The target is a fibroblast growth factor from the Otophysi, a group of bony fishes.

Target sequence: MEASGGQAGVQDYRRRTRLHCLNGGYHLLILPDGAVQGSREEEHRYSVLRIKAVSPGVVVIEGVEAGRFLSMSEDGTLYGSPSVTDESYFLERIEENHYNTYQSQKYGPNWYVGLKKNGNPKNGSRTHIGQKAIFFLPLQLDQMKD

Its binding site is formed by loops rich in positive charge. Lys116, Lys117, Lys122 and Arg126 lie among the polar residues Asn118, Ser125, Thr127, His128 and Gln131. The design facing them is a helical minibinder of 87 residues.

Starting binder: QINYGEEVKKILKYREKSKTPEEALELYAADYLDNDPEKIKEAKERIFKDLDRLQKEALENGDEKAAKKVLNVLDEIENAFDALEAQ

Here is the predicted structure of the unmutated complex.
């Protein structure tokens, strides 16, 4: 339960964010059919995400337009789930290069969210910390005004 | 010691003489697969199955160094196949 210092007219807006991948400059998309993709389109509607901390260092990532939650299956496949499951929790870390990484809580260690050089999702079982594919810069939407 | 399968060994040999992993795969496909799309598809499946297995075996043996080395080879080959298939 959150306590707000404001009146009912001030919304507690979850920060809206795009995740910009170091590998090829793609934004992470969560599509309405549950597919996960990358796109270089600067303001793609399906790249708008809500990232919510559910405990220290653990996040859930929602595709706002798709209404789906980023998840990783036991074979390392990224997908958008219609609801939060135990496959939807990710360890969020800010790395020394100032990018974020997202590791499956359930199937880690070392199973990261990533995009391949061509923008398609990288299988989590084929990732490691040395790869450009797993580094994301969160871009908040208020940075896109002006 | 990583015991790569024959197909990966051949690609890595081309890689030593190539500017890019894509060039190495193109040479391998021309010389060993006759640039036949079906043969290329089948080789891709065999290569990835073998590399996934080798990485898993390295981890089961506690050899993180070998697992990362296999993952780096897999990454280069995966990107090279992606590039070849986009043509």
């Amino acid at each position: 339960m959150e306590a707000s210092g404001g009146q009912a007219g001030v919304q507690d807006y979850r920060r809206r964010t795009r995740l910009h991948c170091l590998n090829g400059g793609y934004h992470l998309l969560i599509l309405p059919d549950g597919a996960v993709q990358g796109s270089r389109e600067e303001e793609h509607r399906y790249s708008v995400l809500r990232i919510k901390a559910v405990s220290p260092g653990v996040v859930v990532i929602e595709g706002v337009e798709a209404g789906r939650f980023l998840s990783m299956s036991e074979d390392g496949t990224l997908y958008g789930s219609p609801s939060v499951t135990d496959e939807s929790y990710f360890l969020e870390r800010i790395e020394e290069n100032h990018y974020n990484t997202y590791q499956s809580q359930k199937y880690g260690p070392n199973w990261y969210v990533g995009l391949k050089k061509n923008g398609n999702p990288k299988n989590g079982s084929r990732t490691h910390i040395g790869q450009k594919a797993i580094f994301f810069l969160p871009l908040q939407l208020d940075q896109m005004k002006d | 010691q990583i015991n790569y399968g024959e197909e990966v060994k051949k690609i890595l040999k081309y890689r030593e003489k190539s500017k890019t992993p894509e060039e190495a795969l193109e040479l391998y496909a021309a010389d060993y697969l006759d640039n036949d799309p079906e043969k290329i598809k089948e080789a891709k499946e065999r290569i990835f199955k073998d590399l996934d297995r080798l990485q898993k075996e390295a981890l089961e043996n506690g050899d993180e160094k070998a697992a990362k080395k296999v993952l780096n080879v897999l990454d280069e080959i995966e990107n090279a196949f992606d590039a070849l298939e986009a043509q």

The binder's fourth helix makes most of the contacts. Its Asp75, Glu78 and Asp82 pair with the target's basic side chains, Leu71, Leu74 and Asn79 pack against the loops, and Asn72 forms a hydrogen bond. The second helix adds Glu22, and the third adds Asp52 and Gln55.

All structures and changes in binding described here are computed, and none has been confirmed by measurement. Each candidate carries swaps in the binder and is compared with the reference, the best design up to that point. Because the swaps come in pairs, their separate effects can only be inferred.

## Candidate 1: positions 74 and 79

Leu74 to Asn with Asn79 to Tyr is expected to lower affinity sharply. In the reference, these fourth-helix residues rest against the target's Arg126 and Lys117, respectively. The candidate has no reliable pose, so its new contacts are unknown. Arginine has a hydrocarbon stem and a flat head, surfaces that leucine may cover better than a polar amide does.

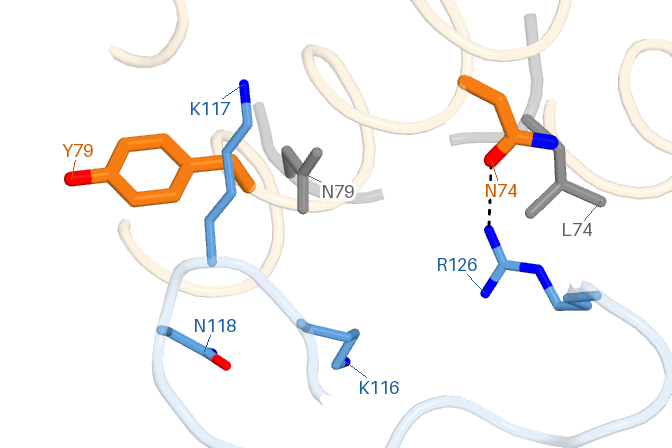
Leu74 to Asn and Asn79 to Tyr beside target Lys116, Lys117, Asn118 and Arg126, with old side chains gray, new ones orange and target residues blue. These views use one predicted model apiece and draw its polar contacts as dashes; only those that persist from model to model count as bonds in the text.

## Candidate 2: positions 55 and 71

The predicted affinity of the variant with Gln55 to Glu and Leu71 to Ala comes out far behind. Gln55 normally hydrogen-bonds to the backbone of target Ser125, while Leu71 lies against Arg126 and His128. The variant cannot be placed with confidence. Glutamate lacks glutamine's hydrogen-bond donor and alanine offers little packing surface, so either change could matter.

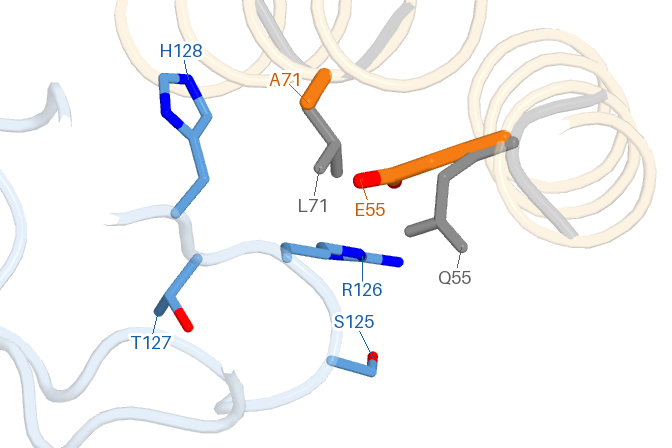
Leu71 to Ala and Gln55 to Glu, laid onto the earlier pose, with target Ser125, Arg126, Thr127 and His128.

## Candidate 3: positions 59 and 68

Swapping Leu59 to Gln and Lys68 to Gln enhances predicted affinity. Position 59, on the third helix, has no lasting target contact in either form. On the fourth helix, Lys68 only grazes the target's His128, whereas Gln68 packs against it. That closer fit, with the removal of a positive charge near a basic site, is a plausible explanation, though Gln59 may contribute indirectly. Both swaps enter the reference.

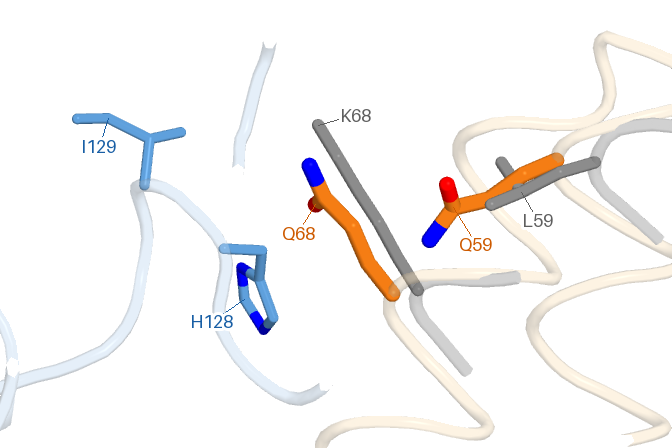
Lys68 to Gln and Leu59 to Gln with target His128 and Ile129.

## Candidate 4: positions 48 and 79

Given Phe48 to Trp and Asn79 to Asp, binding is expected to be greatly diminished. Trp48, on the third helix, packs against target Arg126, which phenylalanine hardly reaches. Asp79 still touches Lys117 but forms no salt bridge.

The binder also shifts. Glu45 replaces Asp52 as a partner of target Arg126, Asp52 bonds to His128 instead, and Leu71 reaches Gln131. Gln55 and Gln68 lose their contacts. The new arrangement apparently fails to repay what it displaces.

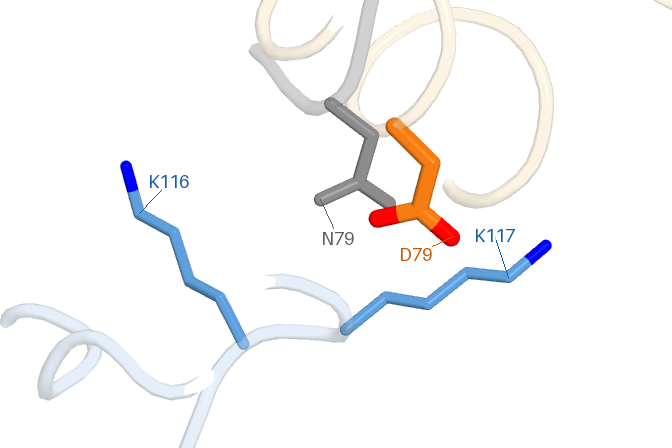
Asn79 to Asp with target Lys116 and Lys117.

## Candidate 5: positions 48 and 75

The sequence containing Phe48 to Leu and Asp75 to Asn is modelled as binding much more loosely. Leu48, like phenylalanine, only brushes target Arg126. Asn75 exchanges a salt bridge to Lys122 for hydrogen bonds to Lys122, Gln131 and the Arg126 backbone. The binder's Gln68, Asn72 and Asn79 lose their contacts, and its Lys44 comes near the like-charged target Lys116. Neutral hydrogen bonds seem a poor substitute for the charge pair.

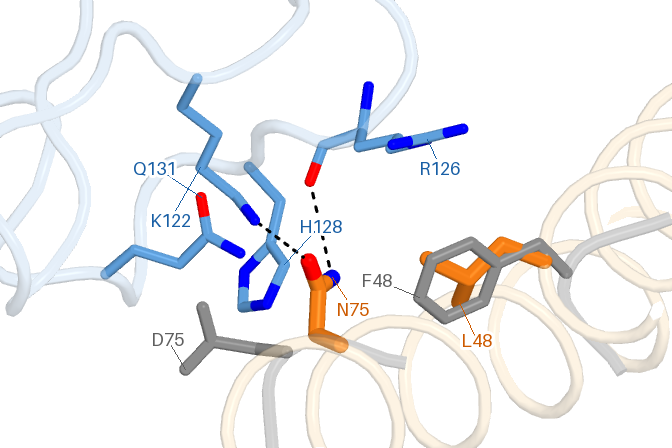
Asp75 to Asn and Phe48 to Leu with target Lys122, Arg126, His128 and Gln131.

## Candidate 6: positions 48 and 80

Relative to the reference, Phe48 to Glu with Ala80 to Gly strengthens the predicted association. Where phenylalanine made glancing contact, Glu48 forms a salt bridge with target Arg126, joining Asp52 and Glu78 around it. Arginine's broad guanidinium group can engage several carboxylates, making this the likelier source of the gain. Position 80, on the fourth helix, has no stable target contact before or after. Glu78 stops packing against target Lys116 but keeps its salt bridge there. Both swaps are carried forward.

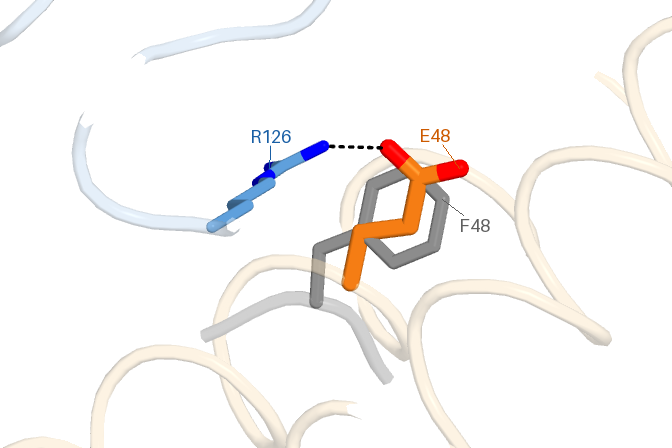
Phe48 to Glu with target Arg126.

## Candidate 7: positions 68 and 75

Gln68 to His with Asp75 to Thr is expected to lower affinity substantially. His68 keeps the packing against target His128. Thr75 hydrogen-bonds to Lys122 and Gln131 in place of aspartate's salt bridge, the pose moves, and Glu78 loses its bridge to Lys116. As with asparagine at 75, polarity without charge appears insufficient. The reference stands.

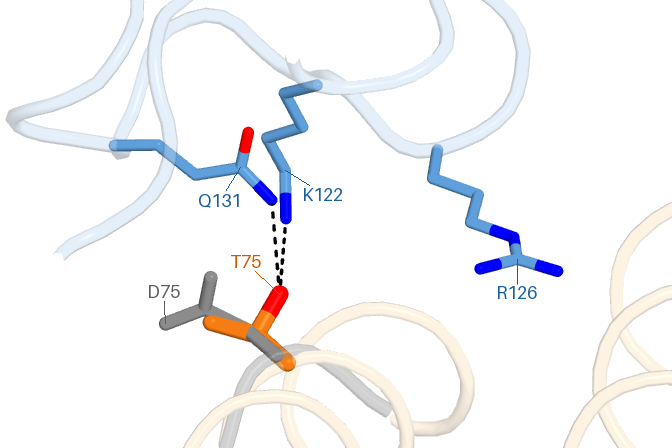
Asp75 to Thr with target Lys122, Arg126 and Gln131.

## Candidate 8: positions 22 and 78

With Glu22 to Trp and Glu78 to Ser, computed affinity falls well behind the reference. Glu22 ordinarily pairs with target Lys117, and Glu78 links Lys116, Lys122 and Arg126. Neither replacement is charged, and serine is also short. No dependable pose emerges, consistent with the loss of attraction to all these basic residues.

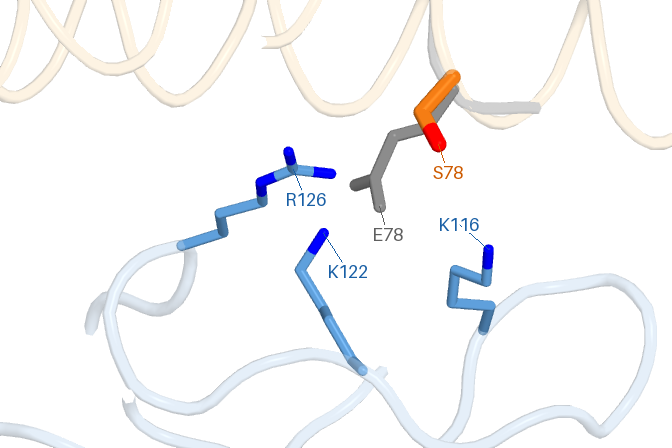
Glu78 to Ser, laid onto the earlier pose, with target Lys116, Lys122 and Arg126.

## Candidate 9: positions 71 and 75

The substitutions Leu71 to Phe and Asp75 to Phe greatly reduce predicted affinity. Rigid rings replace the leucine that fits against target Arg126 and His128 and, a helical turn away, the acid that pairs with Lys122. The binding mode is unresolved. Crowding and lost charge are both reasonable suspects.

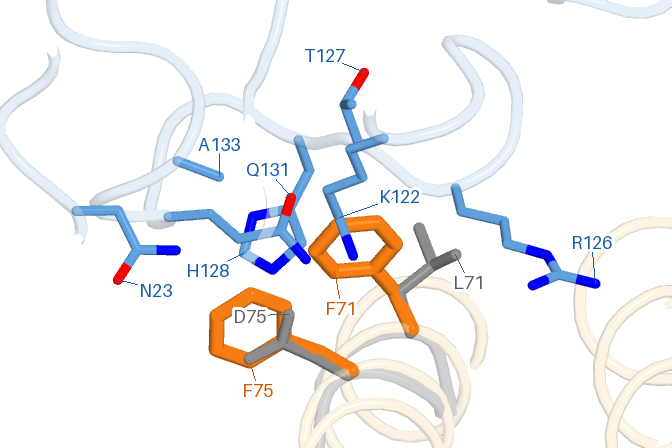
Leu71 to Phe and Asp75 to Phe, laid onto the earlier pose, with target residues including Lys122, Arg126, His128 and Gln131.

## Candidate 10: positions 22 and 75

For Glu22 to Asp and Asp75 to Gln, the model expects much poorer binding. The salt bridges to target Lys117 and Lys122 disappear, and neither new residue finds a steady partner. The binder changes position, and Asn79 also leaves Lys117. Aspartate preserves the charge at 22 and may simply be too short, but the simultaneous loss of charge at 75 prevents a firm conclusion.

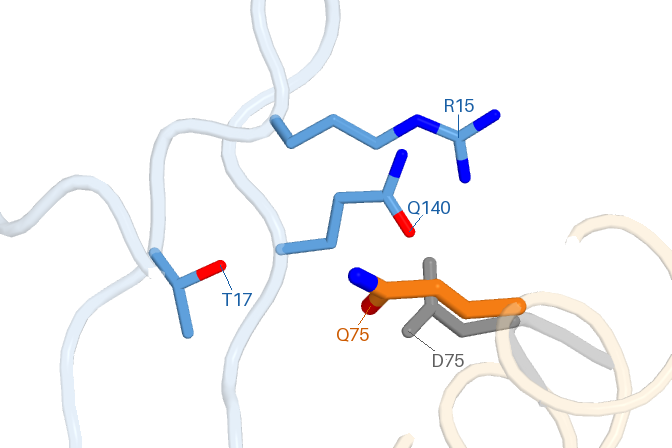
Asp75 to Gln, with the old binder laid onto the new pose, near target Arg15, Thr17 and Gln140.

## Candidate 11: positions 48 and 74

A binder carrying Glu48 to Thr and Leu74 to Ala is predicted to hold the target far less tightly. Both positions face target Arg126. Thr48 retains only a faint contact in place of the salt bridge, and Ala74 loses leucine's packing. Glu78 regains packing against Lys116, but this seems small compensation for leaving the arginine with less charge pairing and less nonpolar cover.

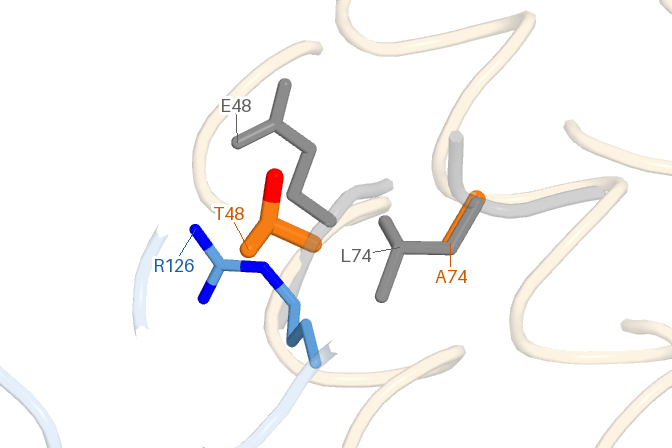
Glu48 to Thr and Leu74 to Ala with target Arg126.

## Candidate 12: positions 72 and 79

Asn72 to Tyr together with Asn79 to Tyr markedly weakens the modelled association. Tyr72 gives up the hydrogen bond to target His128 and gains no lasting contact. Tyr79 still packs against Lys117, and Glu78 now packs against Lys116, but Glu22 loses its bridge to Lys117 and Gln55 its bond to the Ser125 backbone. The larger rings may disturb polar contacts beyond their own positions.

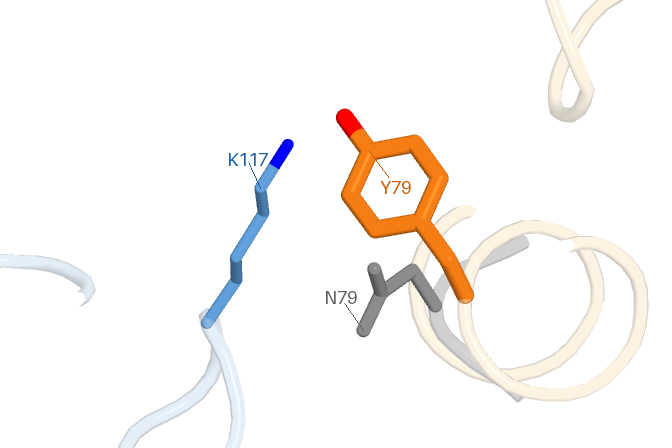
Asn79 to Tyr with target Lys117.

## Candidate 13: positions 22 and 52

Glu22 to Lys with Asp52 to Tyr is expected to lower affinity steeply. The first swap puts a positive charge where an acid paired with target Lys117. The second removes a carboxylate partner of Arg126. Repulsion and lost attraction would both fit the result, although the pose is too uncertain to show either.

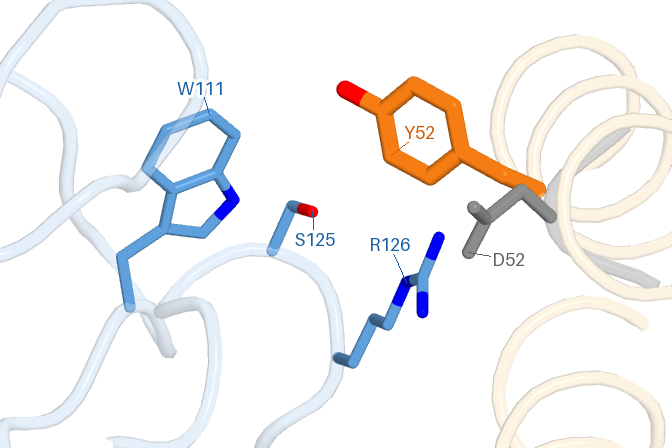
Asp52 to Tyr with target Trp111, Ser125 and Arg126.

## Candidate 14: positions 74 and 78

The Leu74 to Ile and Glu78 to Val variant comes out far behind in predicted affinity. Ile74 preserves the packing against target Arg126. Val78, however, only skims Lys116 and Arg126, and the salt bridges to them and to Lys122 are gone. Gln55 also loses its bond to the target backbone. The contacts point mainly to position 78, where valine has neither glutamate's reach nor its charge.

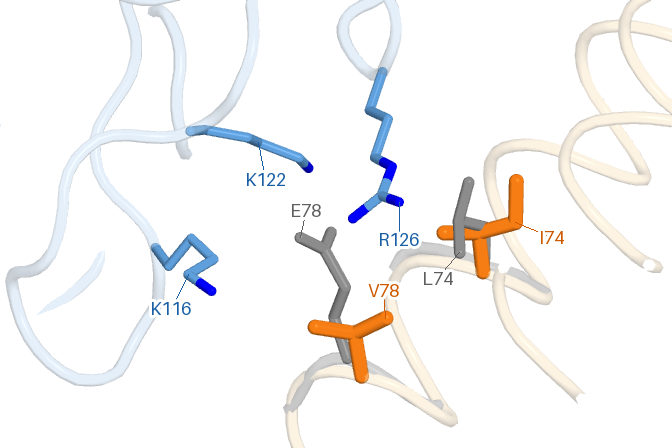
Glu78 to Val and Leu74 to Ile with target Lys116, Lys122 and Arg126.

## Candidate 15: positions 52 and 71

Replacing both residues, Asp52 to Phe and Leu71 to Phe, strongly reduces computed affinity. In the reference, Asp52 pairs with target Arg126, and Leu71 packs against it and His128. Aromatic rings can stack with arginine in principle, but this candidate yields no trustworthy pose. Such stacking may be unable to replace the existing fit of acid and leucine.

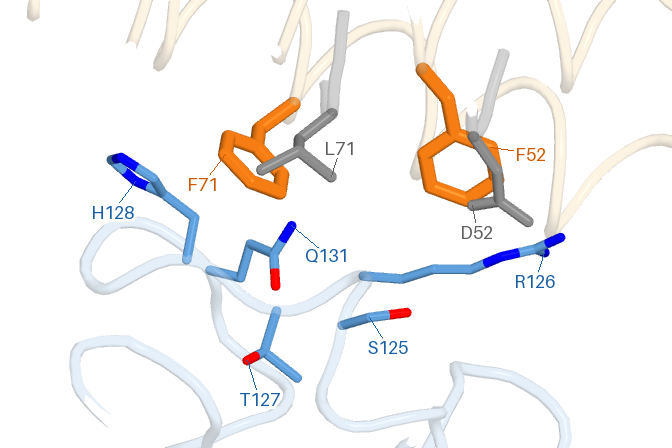
Leu71 to Phe and Asp52 to Phe with target Ser125, Arg126, Thr127, His128 and Gln131.

## Candidate 16: positions 68 and 75

With Gln68 to Tyr and Asp75 to Tyr, expected binding is severely diminished. The swaps alter the residue lying against target His128 and remove an acid from Lys122, and no convincing placement is found. Loss of charge at 75 is shared with other poorly faring candidates, so the result says little about Tyr68 itself.

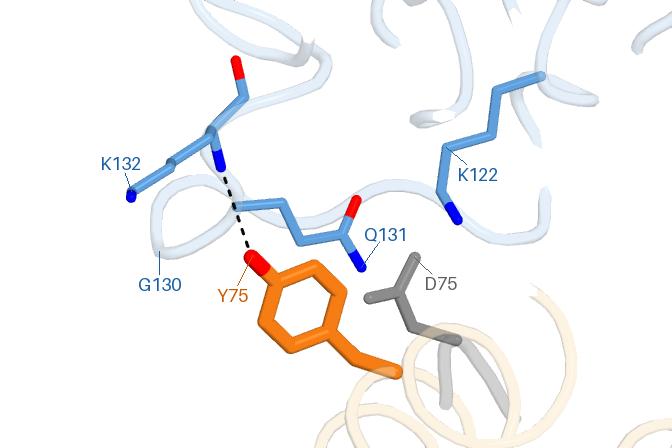
Asp75 to Tyr with target Lys122, Gly130, Gln131 and Lys132.

## Candidate 17: positions 22 and 48

The sequence with Glu22 to Tyr and Glu48 to Asp is predicted to bind far more loosely. Asp48 keeps the salt bridge to target Arg126 and also packs against it, while Glu78 picks up packing against Lys116. Tyr22 loses the bridge to Lys117 and makes no stable contact. Position 22 is therefore the likelier cause, though a cost from the shorter acid at 48 cannot be excluded.

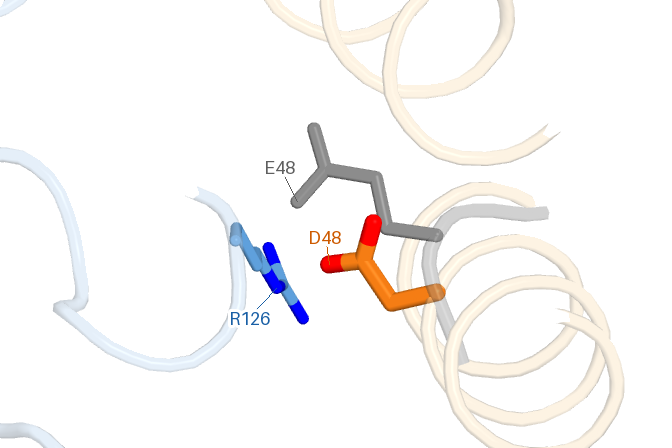
Glu48 to Asp with target Arg126.

## What the target asks of a binder

The best design is candidate 6, which combines Phe48 to Glu, Leu59 to Gln, Lys68 to Gln and Ala80 to Gly. It is predicted to bind far better than the starting design, and its interface is modelled with confidence.

Final binder: QINYGEEVKKILKYREKSKTPEEALELYAADYLDNDPEKIKEAKERIEKDLDRLQKEAQENGDEKAAQKVLNVLDEIENGFDALEAQ

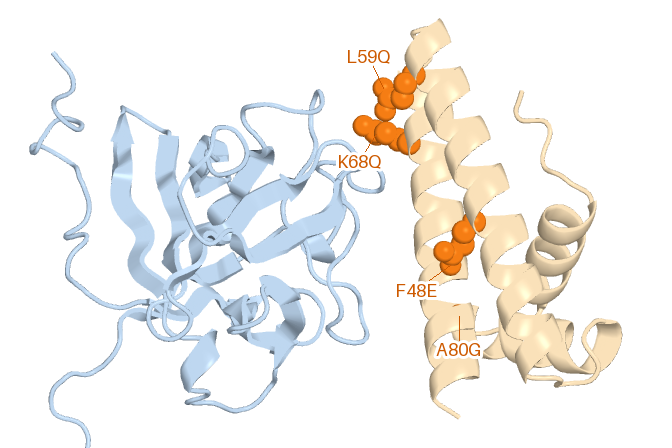
The final complex, with the target pale blue, the binder pale orange and side chains that differ from the start as orange spheres.

The predictions favor acids placed to meet the target's basic loops. The binder's Glu48, Asp52 and Glu78 surround target Arg126. Glu78 also reaches Lys116 and Lys122, with support from Asp82 and Asp75, respectively, while Glu22 meets Lys117. Asp82, which also contacts Asn118, is never varied. Neither is the binder's Lys44, which lies near the like-charged target Lys116.

Around these charges, the models favor moderate aliphatic side chains at binder positions 71 and 74, against target Arg126 and His128. Neutral amides complete the fit: Gln55 at the Ser125 backbone, Gln68 and Asn72 at His128, and Asn79 at Lys117. Positions 59 and 80 have no evident direct role.

The predictions disfavor neutralizing or reversing the interface acids, even when hydrogen bonds remain, as well as trimming the leucines to alanine or adding bulky aromatic rings. With no swap tested alone, the firmest lesson is the overall pattern: well-placed carboxylates supported by compact packing.